User: The target is a nucleoid-associated protein of the YbaB/EbfC family, from unclassified Candidatus Peregrinibacteria: MSVHMGLFDKAKNVYSIQKQAKAIKNELKKIHIEAESDGMKITMSGEQDFIECALTDELWTELTSSPYGKKKLGELFVKVAQKAVKKAQEIGSAKMKNIWGQLGG

The starting binder is an antibody Fv: VH: EVQLQQSGAELVRPGALVKLSCKASGFTFSRKKYHWVKQRPEQGLELIGWINLRKGSIIYDPKFQDKASITADTSSNTAYLQLSSLTSEDTAVYYCARSLAQYRFYWGQGTTLTVSS VL: DIKMTQSPSSMSASLGESVTITCKASRDNIAFSSWYQQKPWKSPKTLIYYDVLLRDGVPSRFSGSGSGQDYSLTISSLESDDTATYYCLQYDPDDWTFGSGTKLELK

A model of the two together, with the target as the first chain:
């Protein structure tokens, strides 16, 4: 069975889609995504705003008692931050794909 | 590590009243929602209701409005579900569930309630 | 109130196959879905949240998607350990609705 859309239905869909996209972006700003590795946890919004970076006491002790602590801290931050960004991108892409489907997919 | 510990199994008579508990440990009890869910052996999961400790509000599914009473005690980090006027239709496993940040839920181990004449 | 219509109610499939379980919401809203696996005598476990994110420790052969009112869970490369009942949940801050469940058995 096929579904056919007329020109007026497509115009209504575009307007509705733009409104939904704005609402989705606002909802993404409200949700918090966490990524964690090796005692570091980064919290980020669905729109990729950084909110918090937390370290366990165990990690902090390791970092401050090692001559390589500064390097390890920087590398770990990049690793955990990249995990958080990927999660935010997955959620955002999936929601926007749902909107694209309404255009007549 | 157990984060939600529920009370033990109950065997009760019809018409009785029972109070089930769900104790949270290892994290902040306040500012969270605690949900109660019923599961009969051959049925799916049914929401009973929840208590929102941040807002101080309690919401019941209409099906359970006259059956259930949800409370909490912040001094003991425990949420409660009271069920009244028990019948055989109340025989089920009862779960508590806590929402974590980001719309994830952690579930307790469940409490089996058997109502038998 | 949102009603979730989950289908199928039960299914059988062979090891290594791919299956898809669907849930349909009664109205279009801007909410997220999650998916739970429940084995006999055990509490439900989260597989998927925010429509598409895997819980840590869940194999990548599980995936979720959503479009409008339609949400799905796909399990690829089925293993015998995947025998369980699967539930969808639609939620927003004050609204929780479970699907009726899908019982999956391996042939």
């Amino acid at each position: 069975m096929s579904v056919h859309m007329g020109l007026f239905d497509k115009a209504k869909n575009v307007y509705s889609i733009q409104k939904q996209a704005k609402a989705i972006k606002n909802e993404l700003k409200k949700i918090h995504i966490e990524a964690e590795s090796d005692g570091m946890k980064i919290t980020m919004s669905g729109e990729q705003d950084f909110i918090e970076c937390a370290l366990t006491d165990e990690l902090w002790t390791e970092l401050t008692s090692s001559p390589y602590g500064k390097k390890k801290l920087g590398e770990l931050f990049v690793k955990v931050a990249q995990k958080a960004v990927k999660k935010a991108q997955e959620i955002g892409s999936a929601k926007m794909k749902n909107i694209w489907g309404q255009l007549g997919g | 590590e157990v984060q939600l510990q529920q009370s033990g199994a109950e065997l009760v008579r019809p018409g009785a009243l029972v109070k089930l508990s769900c104790k949270a440990s290892g994290f902040t009890f306040s500012r969270k929602k605690y949900h109660w869910v019923k599961q009969r052996p051959e049925q799916g999961l049914e929401l009973i209701g929840w208590i929102n400790l941040r807002k101080g509000s309690i919401i019941y599914d209409p099906k359970f409005q006259d059956k259930a009473s949800i409370t909490a005690d912040t001094s003991s980090n425990t949420a409660y579900l009271q069920l009244s006027s028990l019948t055989s239709e109340d025989t089920a496993v009862y779960y508590c569930a806590r929402s974590l940040a980001q719309y994830r839920f952690y579930w307790g181990q469940g409490t089996t309630l058997t109502v038998s004449s | 109130d949102i009603k979730m219509t989950q289908s199928p109610s039960s299914m059988s499939a062979s090891l290594g196959e791919s299956v898809t379980i669907t849930c349909k919401a009664s109205r279009d809203n801007i909410a997220f879905s999650s998916w739970y696996q429940q084995k006999p005598w055990k509490s439900p476990k989260t597989l998927i949240y925010y429509d598409v994110l895997l819980r840590d420790g869940v194999p990548s052969r599980f995936s979720g998607s959503g479009s409008g009112q339609d949400y799905s869970l796909t399990i690829s490369s089925l293993e015998s350990d995947d025998t369980a009942t699967y539930y969808c949940l639609q939620y927003d801050p004050d609204d929780w609705t479970f699907g009726s469940g899908t019982k999956l058995e391996l042939k």

Where is the site?

Expert: It spans the target's helical residues from Q20 to L28 and from K87 to N98, plus loop residue I31 and the strand H32 to E34. Binder residues are marked HC (heavy chain) or LC (light chain) and numbered sequentially along each chain. All structures and outcomes here are computational predictions, not measurements. Each candidate is compared with the reference, the best design so far.

User: What does LC D28L do?

Expert: It is favored by the calculation and becomes the reference. The starting design has no reliable placement on the target, whereas the new CDR-L1 leucine rests against target Q102. Replacing a charge with a hydrophobic side chain may help the loop settle.

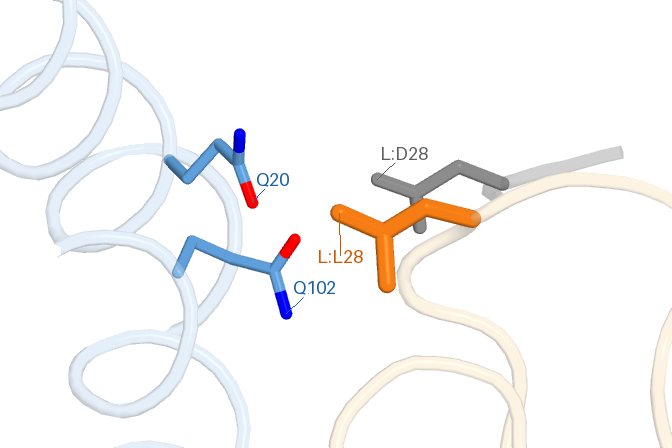
LC D28L near target Q20 and Q102, with the old side chain gray, the new one orange and target residues blue. Dashes in these pictures mark polar contacts in a single prediction; the text counts only contacts that most of the models share.

User: And HC R31Y?

Expert: The prediction is essentially unchanged, so the reference stays. Neither side chain holds a contact from this CDR-H1 position, although nearby HC F29 now meets target E52.

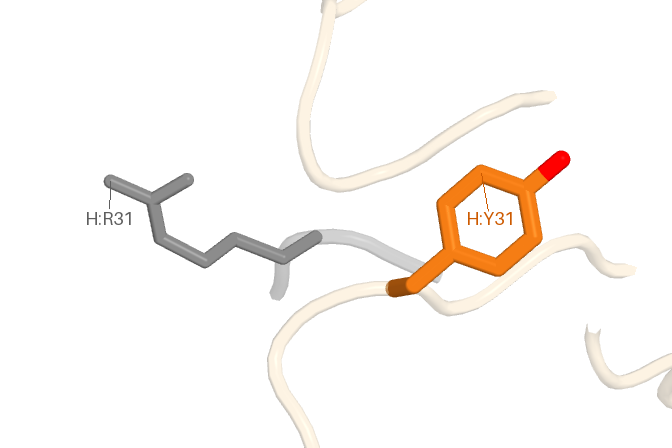
HC R31Y, with the old binder laid onto the new pose and no target residue close enough to draw.

User: What about LC D51E?

Expert: It underperforms in silico and is dropped. In CDR-L2, glutamate keeps the aspartate's salt bridge to target K95 and adds a hydrogen bond to target N98, but HC R104 loses its salt bridge to target E34. The longer acid may satisfy its neighbors at a cost to the fit elsewhere.

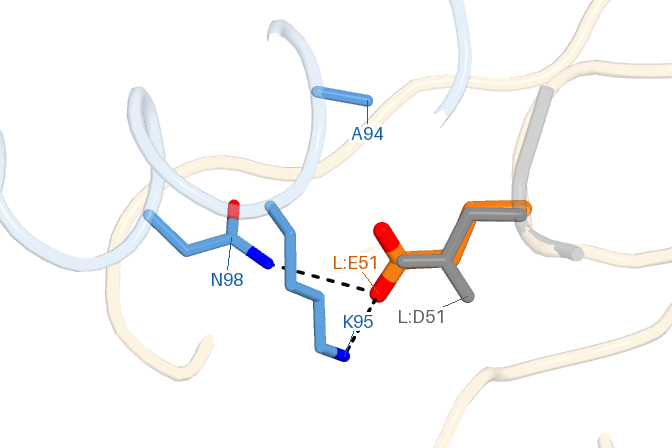
LC D51E beside target A94, K95 and N98.

User: How does LC Y49F fare?

Expert: It gives a predicted gain and is carried forward. This framework tyrosine only grazes target K87, and phenylalanine loses even that. Elsewhere, HC A101 now meets target H32, HC Y103 meets target I31, and LC F32 meets target L28. The benefit of removing the hydroxyl therefore seems indirect.

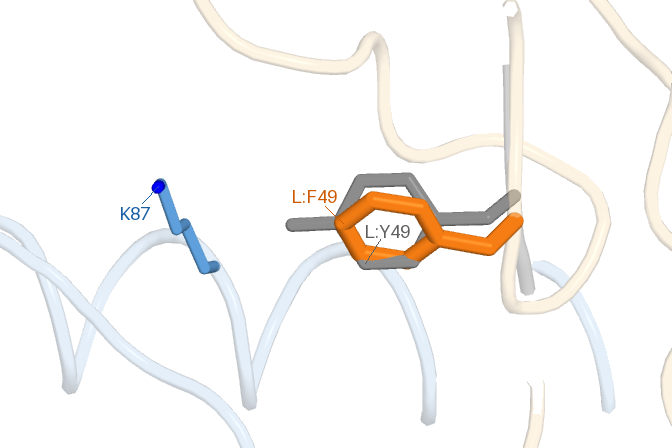
LC Y49F beside target K87.

User: What about HC Y103R, LC L28G and LC V52I together?

Expert: They come out about level with the reference and are not kept. In CDR-H3, arginine trades the tyrosine's contact with target I31 for a salt bridge to target E27. Glycine gives up the leucine's contact with target Q102, while isoleucine in CDR-L2 covers target E90, I91 and A94 just as valine does.

The binder repositions, bringing HC Q102 against target I33 and E34. However, the HC R104 salt bridge, the HC A101 contact and a hydrogen bond from the LC G68 backbone to target N98 all disappear. The exchanges may roughly cancel.

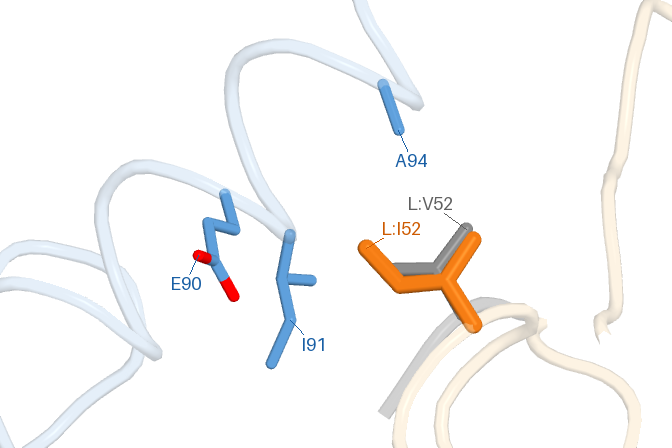
LC V52I beside target E90, I91 and A94.

User: And HC R31Y on the present reference?

Expert: Again the calculation sees no real difference, and the arginine stays. Neither residue engages the target consistently, which may explain the tolerance.

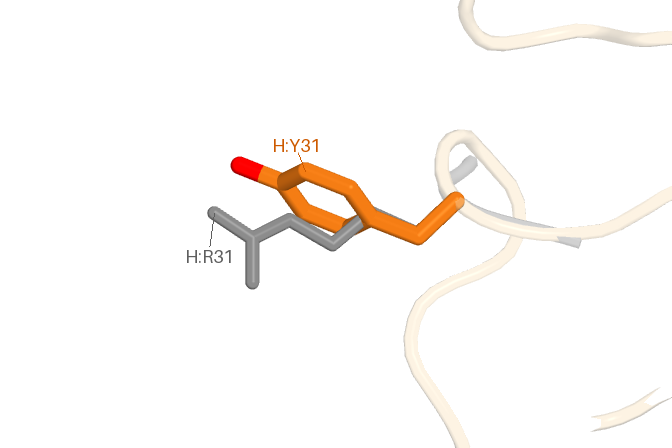
HC R31Y, with the old binder superposed on the new pose and no target residue within drawing range.

User: What happens with HC S30K, LC I30F and LC F32L?

Expert: The predicted loss is large, and the candidate is discarded. In the reference, HC S30 has no lasting contact, LC I30 lies against target A23, I24 and E27, and LC F32 nestles among target E27, L28, I31, I91 and K95. After the mutations, the binder can no longer be placed reliably. Losing the aromatic ring that spans both helices is a plausible cause, but no mutation is isolated.

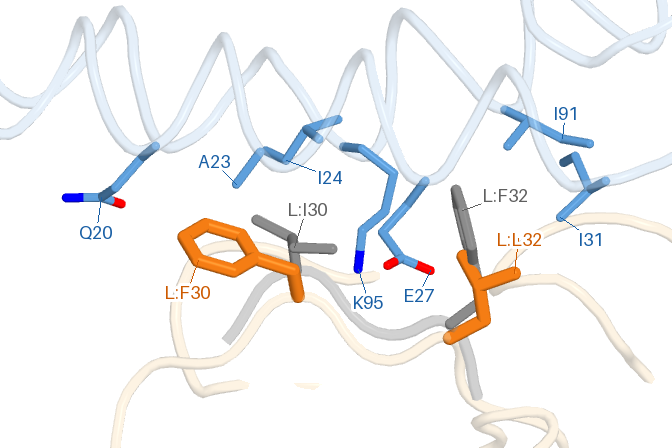
LC I30F and F32L with target Q20, A23, I24, E27, I31, I91 and K95.

User: What about HC F105S, LC I30F and LC F49Y?

Expert: This candidate outperforms in silico and becomes the reference. LC F30 lies along the helix at target Q20, A23 and I24, reaching Q20 where isoleucine reaches E27. The restored LC Y49 brushes target K87, and HC 105 in CDR-H3 stays off the target with either side chain.

The binder moves so that HC Q102 rests on target I33 and E34 and hydrogen-bonds to the E34 backbone. Contacts lapse between HC A101 and target H32, LC L28 and target Q102, and LC F32 and target L28. A broad ring plausibly suits the exposed alanine and isoleucine, but the credit belongs to the combination.

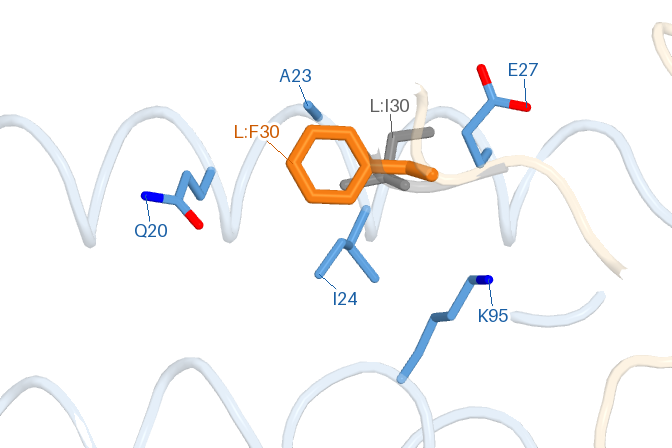
LC I30F with target Q20, A23, I24, E27 and K95.

User: How does LC W96S do?

Expert: The calculation disfavors it, so tryptophan stays. Neither residue at this CDR-L3 position holds the target, yet HC Q102 loses its grip on the strand. New contacts from HC Y103 to target E34 and HC R104 to target E36 apparently do not compensate. The bulky tryptophan may support CDR-H3 from within the antibody.

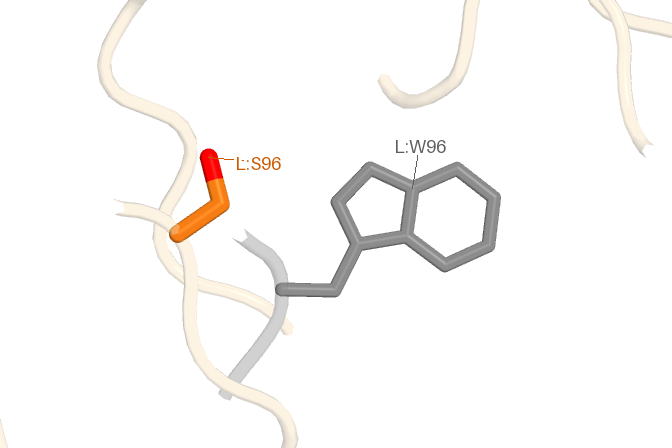
LC W96S, with no target residue close enough to draw.

User: And LC A31E?

Expert: It is a predicted loss and is not adopted. Both residues hydrogen-bond to target K95 through their backbone, and glutamate adds no salt bridge. HC Q102 leaves the strand, HC Y103 meets target E34, and HC R104 comes near the like-charged target K41. The larger, charged side chain may disturb the overall seating.

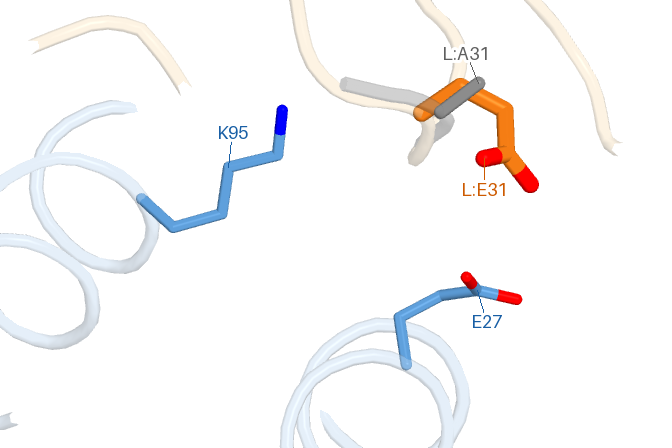
LC A31E beside target E27 and K95.

User: What about HC F29L, HC S30T and LC D94S?

Expert: Together they underperform in silico, leaving the reference in place. None of these CDR-H1 and CDR-L3 positions holds a contact before or after. HC Y103 slides from target I31 to H32 and E34, while HC Q102 loses target I33 and its hydrogen bond to the strand. The contacts do not reveal which mutation is responsible.

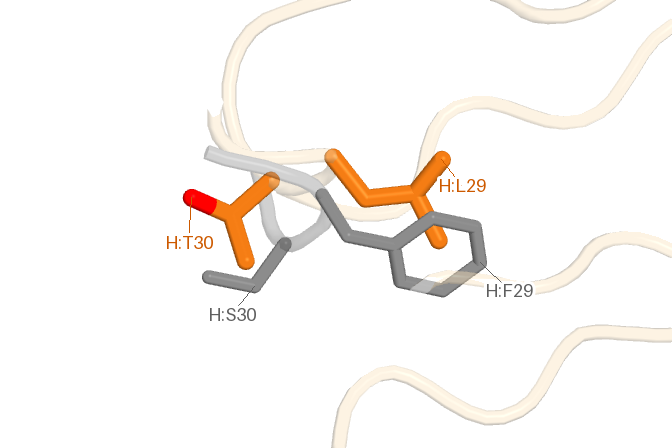
HC F29L and S30T, with the old binder laid onto the new pose and no target residue near enough to draw.

User: And HC F29L and S30T with HC R31Y?

Expert: This set is disfavored by the calculation and set aside. The original residues hold no contacts. Now leucine grazes target E34 and K41, tyrosine grazes target H32, and threonine stays clear. The binder shifts and HC Q102 comes off the strand, so these glancing contacts seem a poor trade.

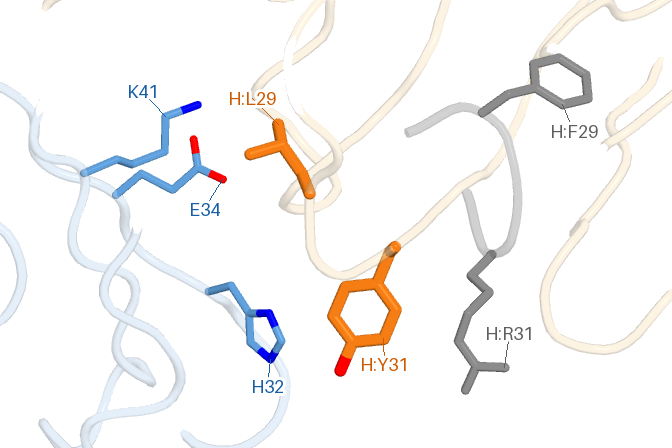
HC R31Y and F29L near target H32, E34 and K41, with the old binder laid onto the new pose.

User: What of HC S30T, R31Y and N52L?

Expert: They bring a large predicted loss and are rejected. None of the positions engages the target either way, but HC Q102 no longer lies against target E34, and HC Y103 loses target I31. Replacing the polar CDR-H2 asparagine might alter the loops' shape, though it is not tested alone and the contacts hardly explain so large a drop.

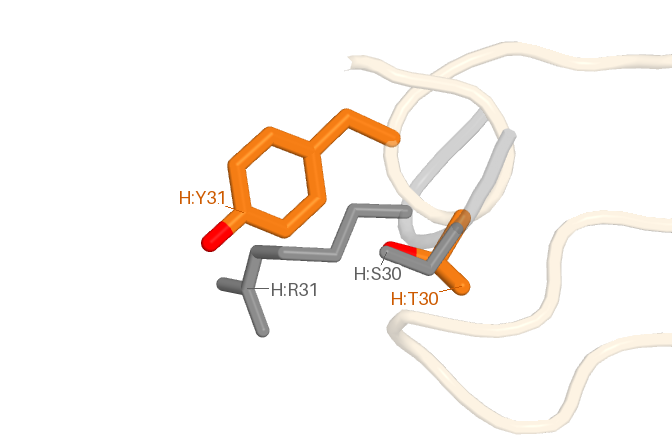
HC R31Y and S30T, with the old binder superposed on the new pose and no target residue in range.

User: How about LC Y91F?

Expert: It underperforms in silico, so tyrosine is retained. Neither ring in CDR-L3 has a lasting target contact. LC Y50 picks up target I33, but HC Q102 loses its hold on the strand. The hydroxyl may help organize the neighboring loops.

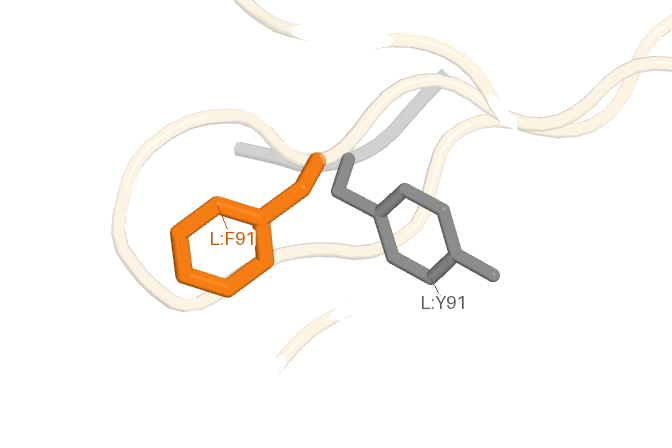
LC Y91F, with no target residue close enough to draw.

User: And HC A101G, HC R104K and LC F30S?

Expert: The calculation strongly disfavors them, and the reference stands. Glycine loses the alanine's light touch on target E34, and lysine pairs with target E36 instead of E34. Serine keeps target I24 but gives up Q20 and A23. As the binder moves, LC L28 regains target Q102 while HC Q102 leaves the strand. Both helix and strand contacts suffer, so no single mutation can be blamed.

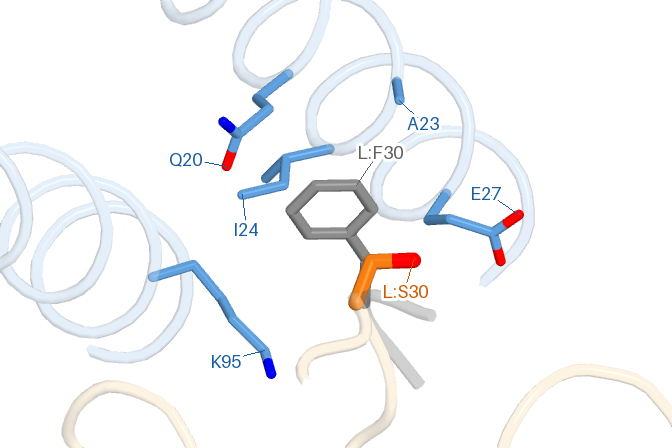
LC F30S with target Q20, A23, I24, E27 and K95.

User: Which design is best overall?

Expert: The one carrying LC D28L, LC I30F and HC F105S: VH: EVQLQQSGAELVRPGALVKLSCKASGFTFSRKKYHWVKQRPEQGLELIGWINLRKGSIIYDPKFQDKASITADTSSNTAYLQLSSLTSEDTAVYYCARSLAQYRSYWGQGTTLTVSS VL: DIKMTQSPSSMSASLGESVTITCKASRLNFAFSSWYQQKPWKSPKTLIYYDVLLRDGVPSRFSGSGSGQDYSLTISSLESDDTATYYCLQYDPDDWTFGSGTKLELK

It far outperforms the start in silico, though its predicted interface is only moderately confident.

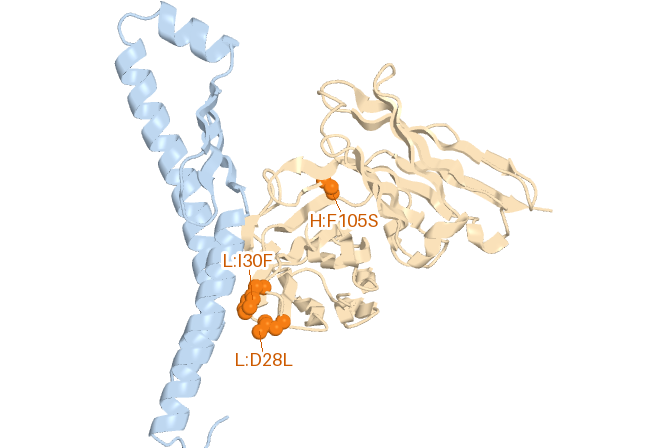
The final complex, with the target pale blue, the binder pale orange and side chains that differ from the start as orange spheres.

User: What does this target want from a binder?

Expert: The predictions favor hydrophobic and aromatic cover on the helices. LC F30 covers target Q20, A23 and I24, LC F32 and Y50 share target I31 and I91, and LC V52 and L53 lie along the target's K87 to A94 face. Target K95 takes polar partners: the LC A31 backbone, LC Y71 and a short acid at LC 51.

At the strand, LC Y50 and HC Q102 hydrogen-bond to the backbones of target H32 and E34, respectively. HC R104 supplies a positive charge for target E34, and HC Y103 covers neighboring target I31.

The calculation favors leucine over aspartate at LC 28 and disfavors glutamate at LC 31 or 51. It also argues against stripping LC W96 of its bulk or LC Y91 of its hydroxyl, since even residues away from the target appear to keep CDR-H3 on the strand.